# Side-chain swaps in a nanobody against a sortilin domain protein

The target was a sortilin N-terminal domain-containing protein from a marine sediment metagenome.

Target sequence: MGYSQTAIPKHFNGTANTTPADVDFSNVSGSILIHNTGVTEDLLVSLDGGANFKTIPSENVLGYDDINLKKVVVKTSTGTTTYEIIITVDE

Starting nanobody: QVQLVESGGGLVQAEGSLRLSCLVSGDIFSIAYLGWYRQAPGKQREFVARILLSGITEYADSVRGRFTISKDNSKKTLYLQMGSLQPEDTAVYYCRLAYEGDYWGQGTQVTVSS

Structure prediction before any mutation:
């Protein structure tokens, strides 16, 4: 009768440009993988509301464990790029 | 430290098949960008296939329908199943892993005779 509750990864994708944009995934505790799926431009990602950005080169991945976030901010320094974000929720 | 070792290349007749393997050492296999590239003599290295974190596969137009990329996380191995091979597929094939850095194998030669 009962079910085991299974953590299901949440997937987000989109296009980033030079205007900072929120990727809102509600309050999440878990792990995050951020994939710049574009082939040309860097993806800039902030985990602190746009105060500081990390650079993910084209066709590369950045990951963090033990996060507690409700959003990340994405942008490019020039042009556009596509991205994929995968969140594995602990709760 | 991440190391990539390709295998499965060789000489094959046109219309034949080969399966390439890329064995990856290290913990990041299941969460990294993974792809196959190739370089023919005198040409630039070109994209062949990739598998996204979501599991979606993408292919260069020249190989779509003939090649299949897949992976086995438990064996930390990336595969490229190559069918209907043509002489134009002759190249050194490289696997690539990207996660906070960029890692390439040494390559495996595929030669397709007519």
């Amino acid at each position: 009768m009962g079910y085991s509750q299974t953590a299901i990864p949440k997937h987000f994708n989109g296009t980033a440009n030079t205007t900072p944009a929120d990727v809102d995934f509600s309050n999440v505790s878990g792990s995050i993988l951020i994939h710049n799926t574009g082939v040309t431009e860097d993806l800039l990602v902030s985990l602190d509301g746009g105060a500081n950005f990390k650079t993910i080169p084209s066709e590369n991945v950045l990951g963090y464990d033990d996060i507690n976030l409700k959003k990340v901010v994405v942008k490019t320094s020039t042009g556009t790029t596509t991205y994929e974000i995968i969140i594995t929720v602990d709760e | 430290q991440v190391q990539l070792v390709e295998s499965g290349g060789g000489l094959v007749q046109a219309e034949g098949s080969l399966r390439l393997s890329c064995l990856v050492s290290g913990d990041i296999f299941s969460i990294a960008y993974l792809g196959w590239y190739r370089q023919a003599p005198g040409k630039q290295r070109e994209f062949v296939a990739r598998i996204l974190l979501s599991g979606i596969t993408e292919y260069a137009d020249s190989v779509r329908g003939r090649f299949t990329i897949s992976k086995d996380n438990s064996k930390k191995t990336l595969y490229l199943q190559m069918g209907s091979l043509q002489p134009e597929d002759t190249a050194v094939y490289y696997c690539r892993l990207a996660y906070e850095g960029d890692y390439w194998g040494q390559g495996t030669q595929v030669t397709v005779s007519s």

All structures and binding effects here came from model predictions, and experiments might show something different.

## CDR2 and CDR3 against the target's strands

The first candidate carried L53I in CDR2 (numbering is sequential along each chain) and was predicted to bind worse than the starting design, which served as the template. The binder's L53 had nestled among target residues L33, H35, V61 and I86, a largely hydrophobic patch. With isoleucine, the model could not place the binder reliably. The two side chains are the same size, but isoleucine branches closer to the backbone, so the patch may have been sensitive to shape. Leucine stayed.

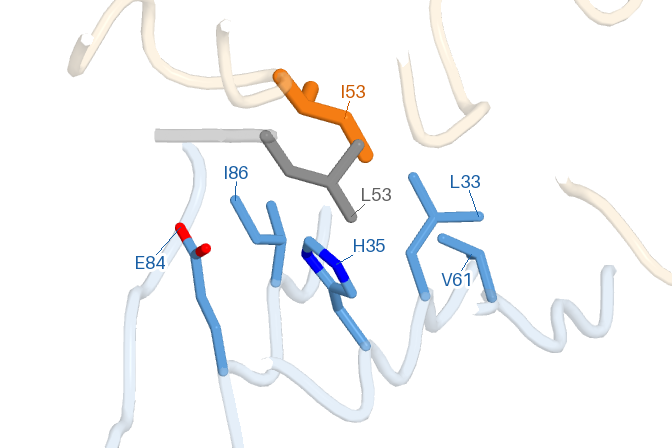
L53I laid onto the template's pose, with the old side chain in gray, the new one in orange and target residues L33, H35, V61, E84 and I86 in blue. Throughout, dashed lines are the polar contacts of just the one model drawn; the text follows the consensus of the predictions, so the two can differ.

The binder with Y99A, in CDR3, was expected to bind less avidly than the template. Y99 had rested against target V61 and G63 while its backbone hydrogen-bonded to target N60. The alanine candidate had no dependable bound structure. Alanine can offer the same backbone bond, so the missing ring was the likelier cause, and the swap was dropped.

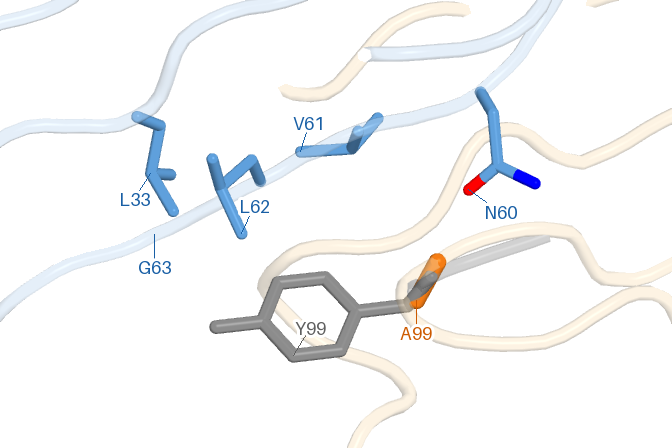
Y99A laid onto the template's pose, near target L33, N60, V61 and G63.

By the model's reckoning, E100R, at the next CDR3 position, made a weaker binder than the template. E100 had used its backbone to hydrogen-bond with target N60 and the backbone of V61, and it had also leaned on target L62. Arginine reversed the charge and lengthened the side chain, but the resulting complex was too uncertain to show which change mattered. The template was unchanged.

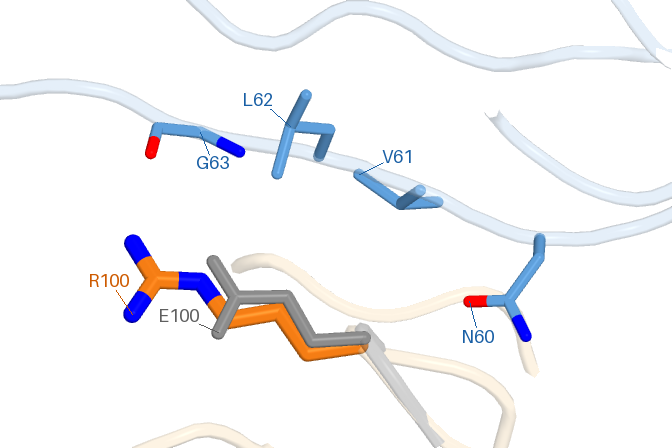
E100R laid onto the template's pose, beside target N60, V61, L62 and G63.

## The CDR1 side chains

Carrying Y33F in CDR1, the binder was predicted to bind much like the template. Phenylalanine lay against target H35 and E59 just as tyrosine had, suggesting that the hydroxyl contributed little. A hydrogen bond appeared between the binder's L53 backbone and target E84, without evident benefit. The template kept its tyrosine.

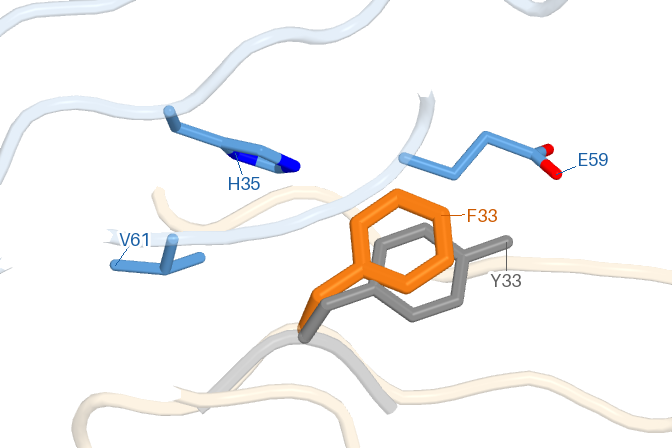
Y33F with target H35, E59 and V61.

When I31R was introduced into the same loop, predicted binding improved. I31 had touched only target L33. Arginine preserved that contact and added a salt bridge to target D65, a combination suited to its long hydrocarbon stem and charged tip. Elsewhere, the binder's L53 backbone gained a hydrogen bond to target E84, and its E100 gained one to the backbone of target G63. The E84 bond had also appeared with Y33F, which made the salt bridge a more persuasive explanation. This candidate became the template.

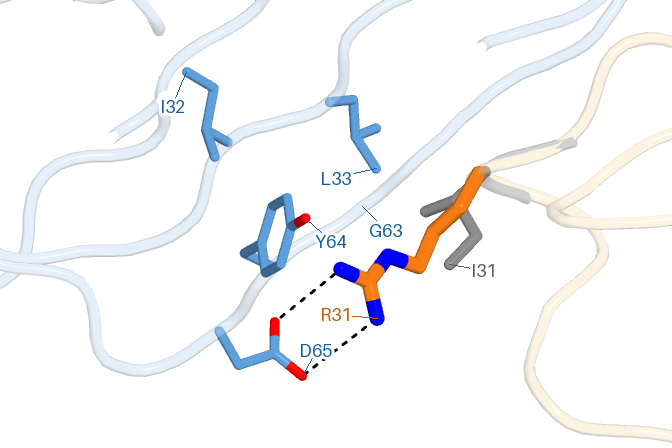
I31R with target L33, G63, Y64 and D65.

## CDR3 along the target strand at N60 to G63

For E100T, the model's call was that binding went sharply down. The binder's glutamate had been contacting target N60, V61, L62 and G63, whereas threonine left no trustworthy arrangement to inspect. Because threonine branches right beside the main chain, it may have disturbed the close backbone pairing with this strand. It was not adopted.

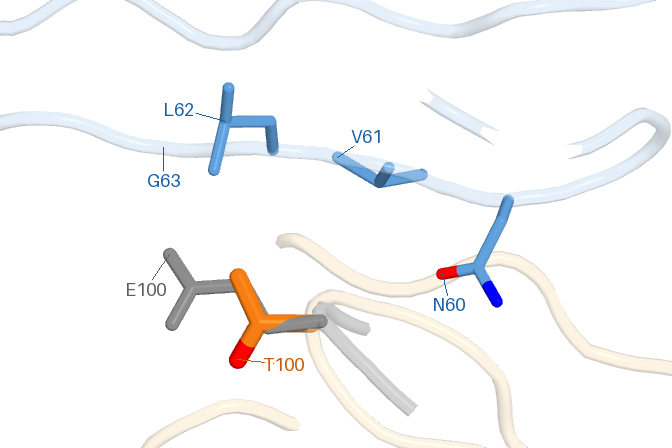
E100T laid onto the template's pose, along target N60, V61, L62 and G63.

Given E100G, the binder was predicted to bind better than the template. Glycine retained the backbone hydrogen bonds to target N60 and V61 but gave up the contacts with L62 and G63. The binder's R96 also lost its hydrogen bond to the backbone of target E59. Since contacts were only lost, they did not explain the gain. Possibly glycine's flexibility let the loop meet the strand with less strain. The swap joined I31R in the template.

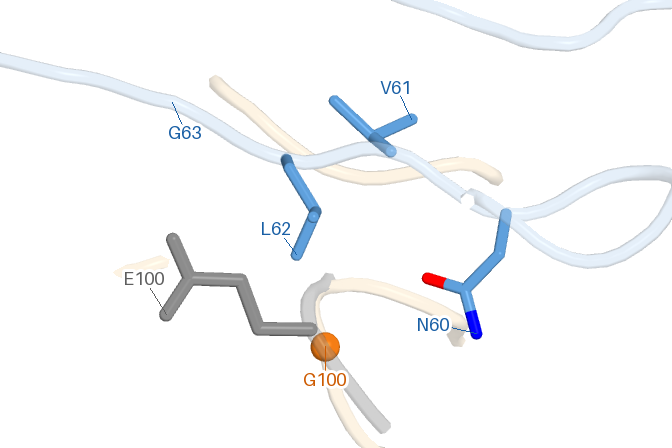
E100G with target N60, V61, L62 and G63.

The candidate with G100Y was expected to bind far less avidly than this new template. Tyrosine maintained the same backbone bonds and restored packing against target L62, so the contacts again failed to account for the outcome. Touching L62 was apparently worth less than the small size or backbone freedom of glycine, which stayed.

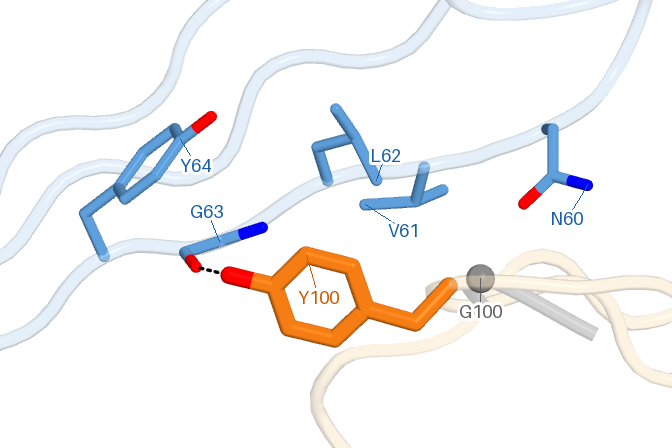
G100Y with target N60, V61, L62, G63 and Y64.

The model rated the G100W candidate a much weaker binder than the template. Where glycine had bonded to target N60 and V61, tryptophan yielded no convincing complex and was set aside. Glycine had now outperformed acidic, basic, branched and aromatic residues, suggesting that this position served mainly through its backbone.

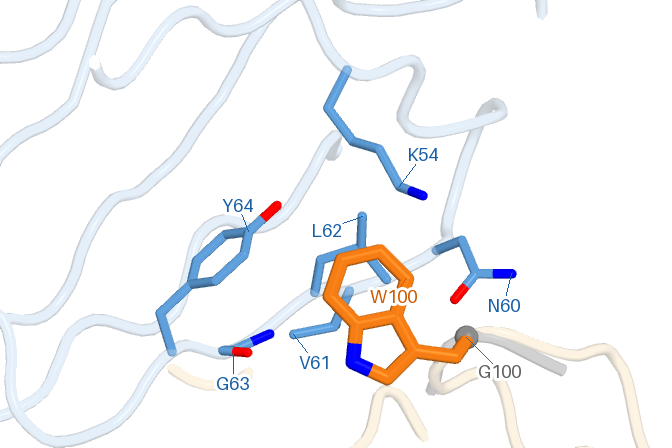
G100W laid onto the template's pose, near target K54 and the stretch from N60 to Y64.

## The salt bridges to target D65 and E59

With R31Q in CDR1, the binder was computed to bind far worse than the template. R31 had spanned target L33 and D65, and the glutamine candidate's position on the target was unresolved. Glutamine is polar but shorter and uncharged, so it could not have replaced the salt bridge. Arginine was retained.

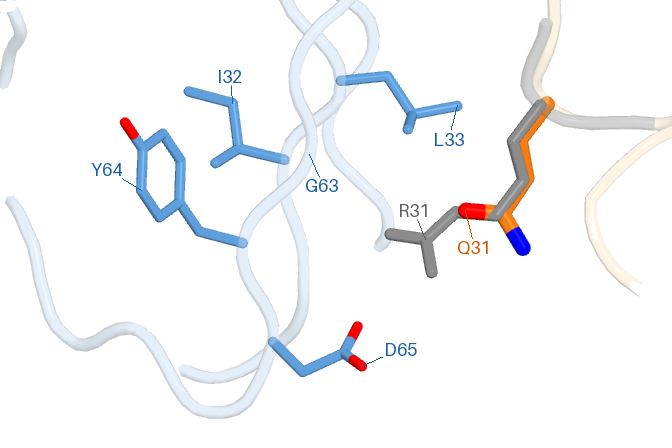
R31Q with target I32, L33, Y64 and D65.

When R31Y was put into the template, predicted binding declined steeply. A tyrosine ring might in principle have covered target L33, but it offered no positive charge for D65, and no reliable binding mode emerged. Arginine stayed, and its advantage over isoleucine, glutamine and tyrosine pointed to a preference for reach combined with charge.

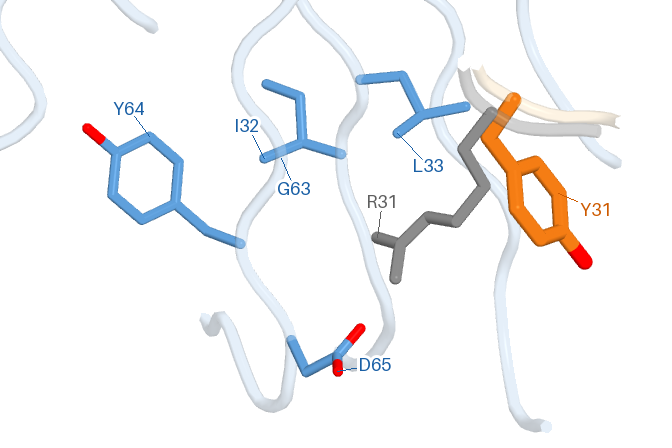
R31Y with target I32, L33, Y64 and D65.

The prediction for R96S, in CDR3, was that binding went far down. The binder's R96 had formed a salt bridge with target E59, and serine is too short and lacks the charge to do likewise. The model could not settle on a complex, consistent with that charge pair helping to anchor the loop. The swap was discarded.

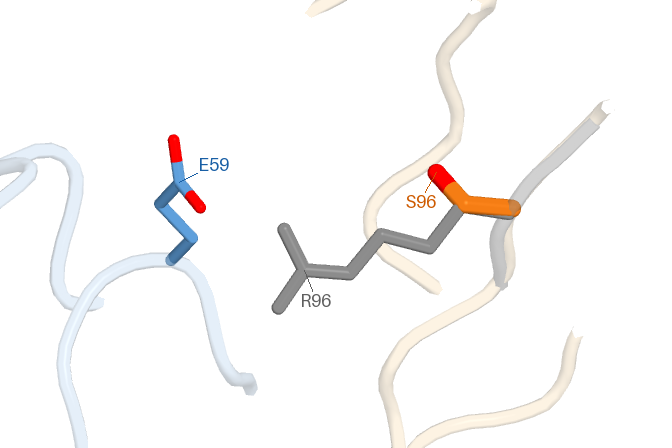
R96S laid onto the template's pose, with target E59.

## CDR1 and CDR2 around target H35 and T37

Given L53M in CDR2, the binder was predicted to bind much worse than the template. Leucine had been packed among target L33, H35, V61, E84 and I86, with its backbone bonded to E84. The methionine candidate could not be positioned with confidence. Methionine is also hydrophobic, but its longer, more flexible chain perhaps fitted the patch less snugly. Leucine remained.

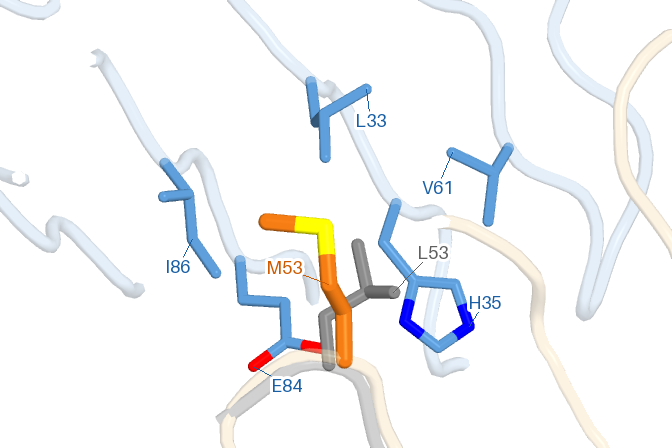
L53M laid onto the template's pose, among target L33, H35, V61, E84 and I86.

The binder with Y33A, in CDR1, was expected to bind far more avidly than the template. Tyrosine had pressed against target H35 and E59, while alanine touched only H35. Meanwhile, the binder's R96 regained its hydrogen bond to the backbone of target E59. Removing only the hydroxyl had made little difference in the starting design, so the ring itself may have been crowding E59 and hindering the approach of R96. This candidate became the template, carrying I31R and E100G with it.

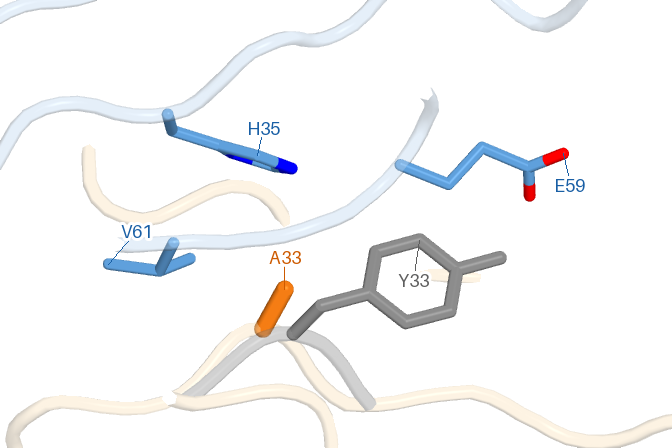
Y33A with target H35, E59 and V61.

Tried on the template that now held A33, L53M made a far weaker binder by the model's estimate. This time the contacts could be read. Methionine still met target L33, H35, E84 and I86 and kept the backbone bond to E84, but it lost V61. New packing between the binder's R50 and target T37 evidently did not compensate. Together with L53I, this suggested that the patch favored leucine's particular shape, and the swap was not kept.

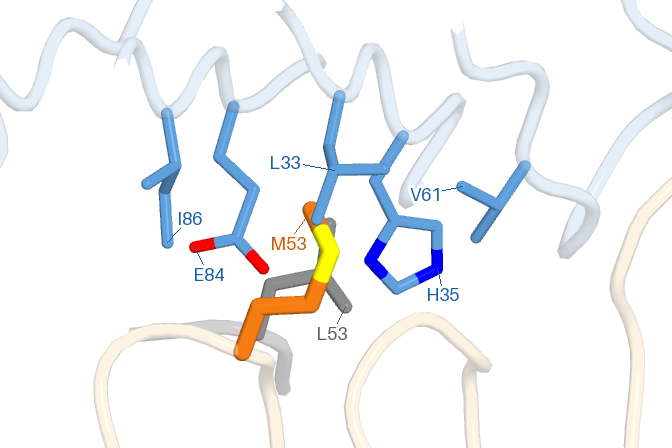
L53M in the A33 template, with target L33, H35, V61, E84 and I86.

Carrying R50Q in CDR2, the binder was predicted to bind far worse than the template. R50 had hydrogen-bonded to the backbone of T37, in a target loop, whereas glutamine made no lasting contact with the target. Glutamine can donate hydrogen bonds too, so it was probably too short to bridge the gap. The template kept R50.

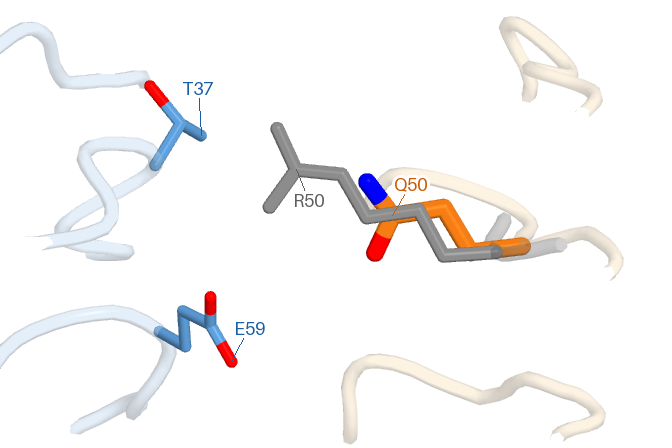
R50Q with target T37 and E59.

## The interface as a whole

The best design combined I31R, Y33A and E100G. It was predicted to bind far better than the starting nanobody, and its interface was modelled with confidence.

Final nanobody: QVQLVESGGGLVQAEGSLRLSCLVSGDIFSRAALGWYRQAPGKQREFVARILLSGITEYADSVRGRFTISKDNSKKTLYLQMGSLQPEDTAVYYCRLAYGGDYWGQGTQVTVSS

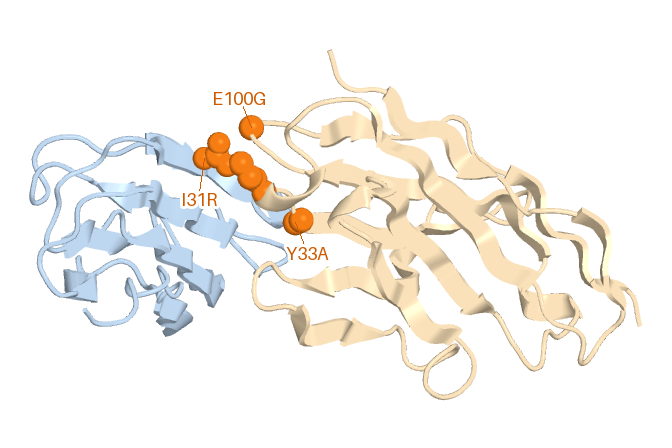
The final complex, with the target in pale blue, the binder in pale orange and the side chains that differ from the start as orange spheres.

The predictions favored a binder with leucine at 53, seated in the target patch around L33, H35, V61 and I86, and an aromatic ring at 99 against target V61 and G63. They also favored long, positively charged side chains reaching polar partners: R31 to target D65, R96 to target E59 and R50 to the backbone of target T37. The binder's L52, S54, A98 and G101 made contacts as well, but were never varied.

Small residues did best at binder positions 33 and 100, with alanine beside target H35 and glycine where CDR3 paired with the target strand at N60 and V61. The changes to avoid, by these predictions, were adding bulk at either site, replacing the arginines with neutral residues, removing the Y99 ring and exchanging L53 for even a similar hydrophobic residue.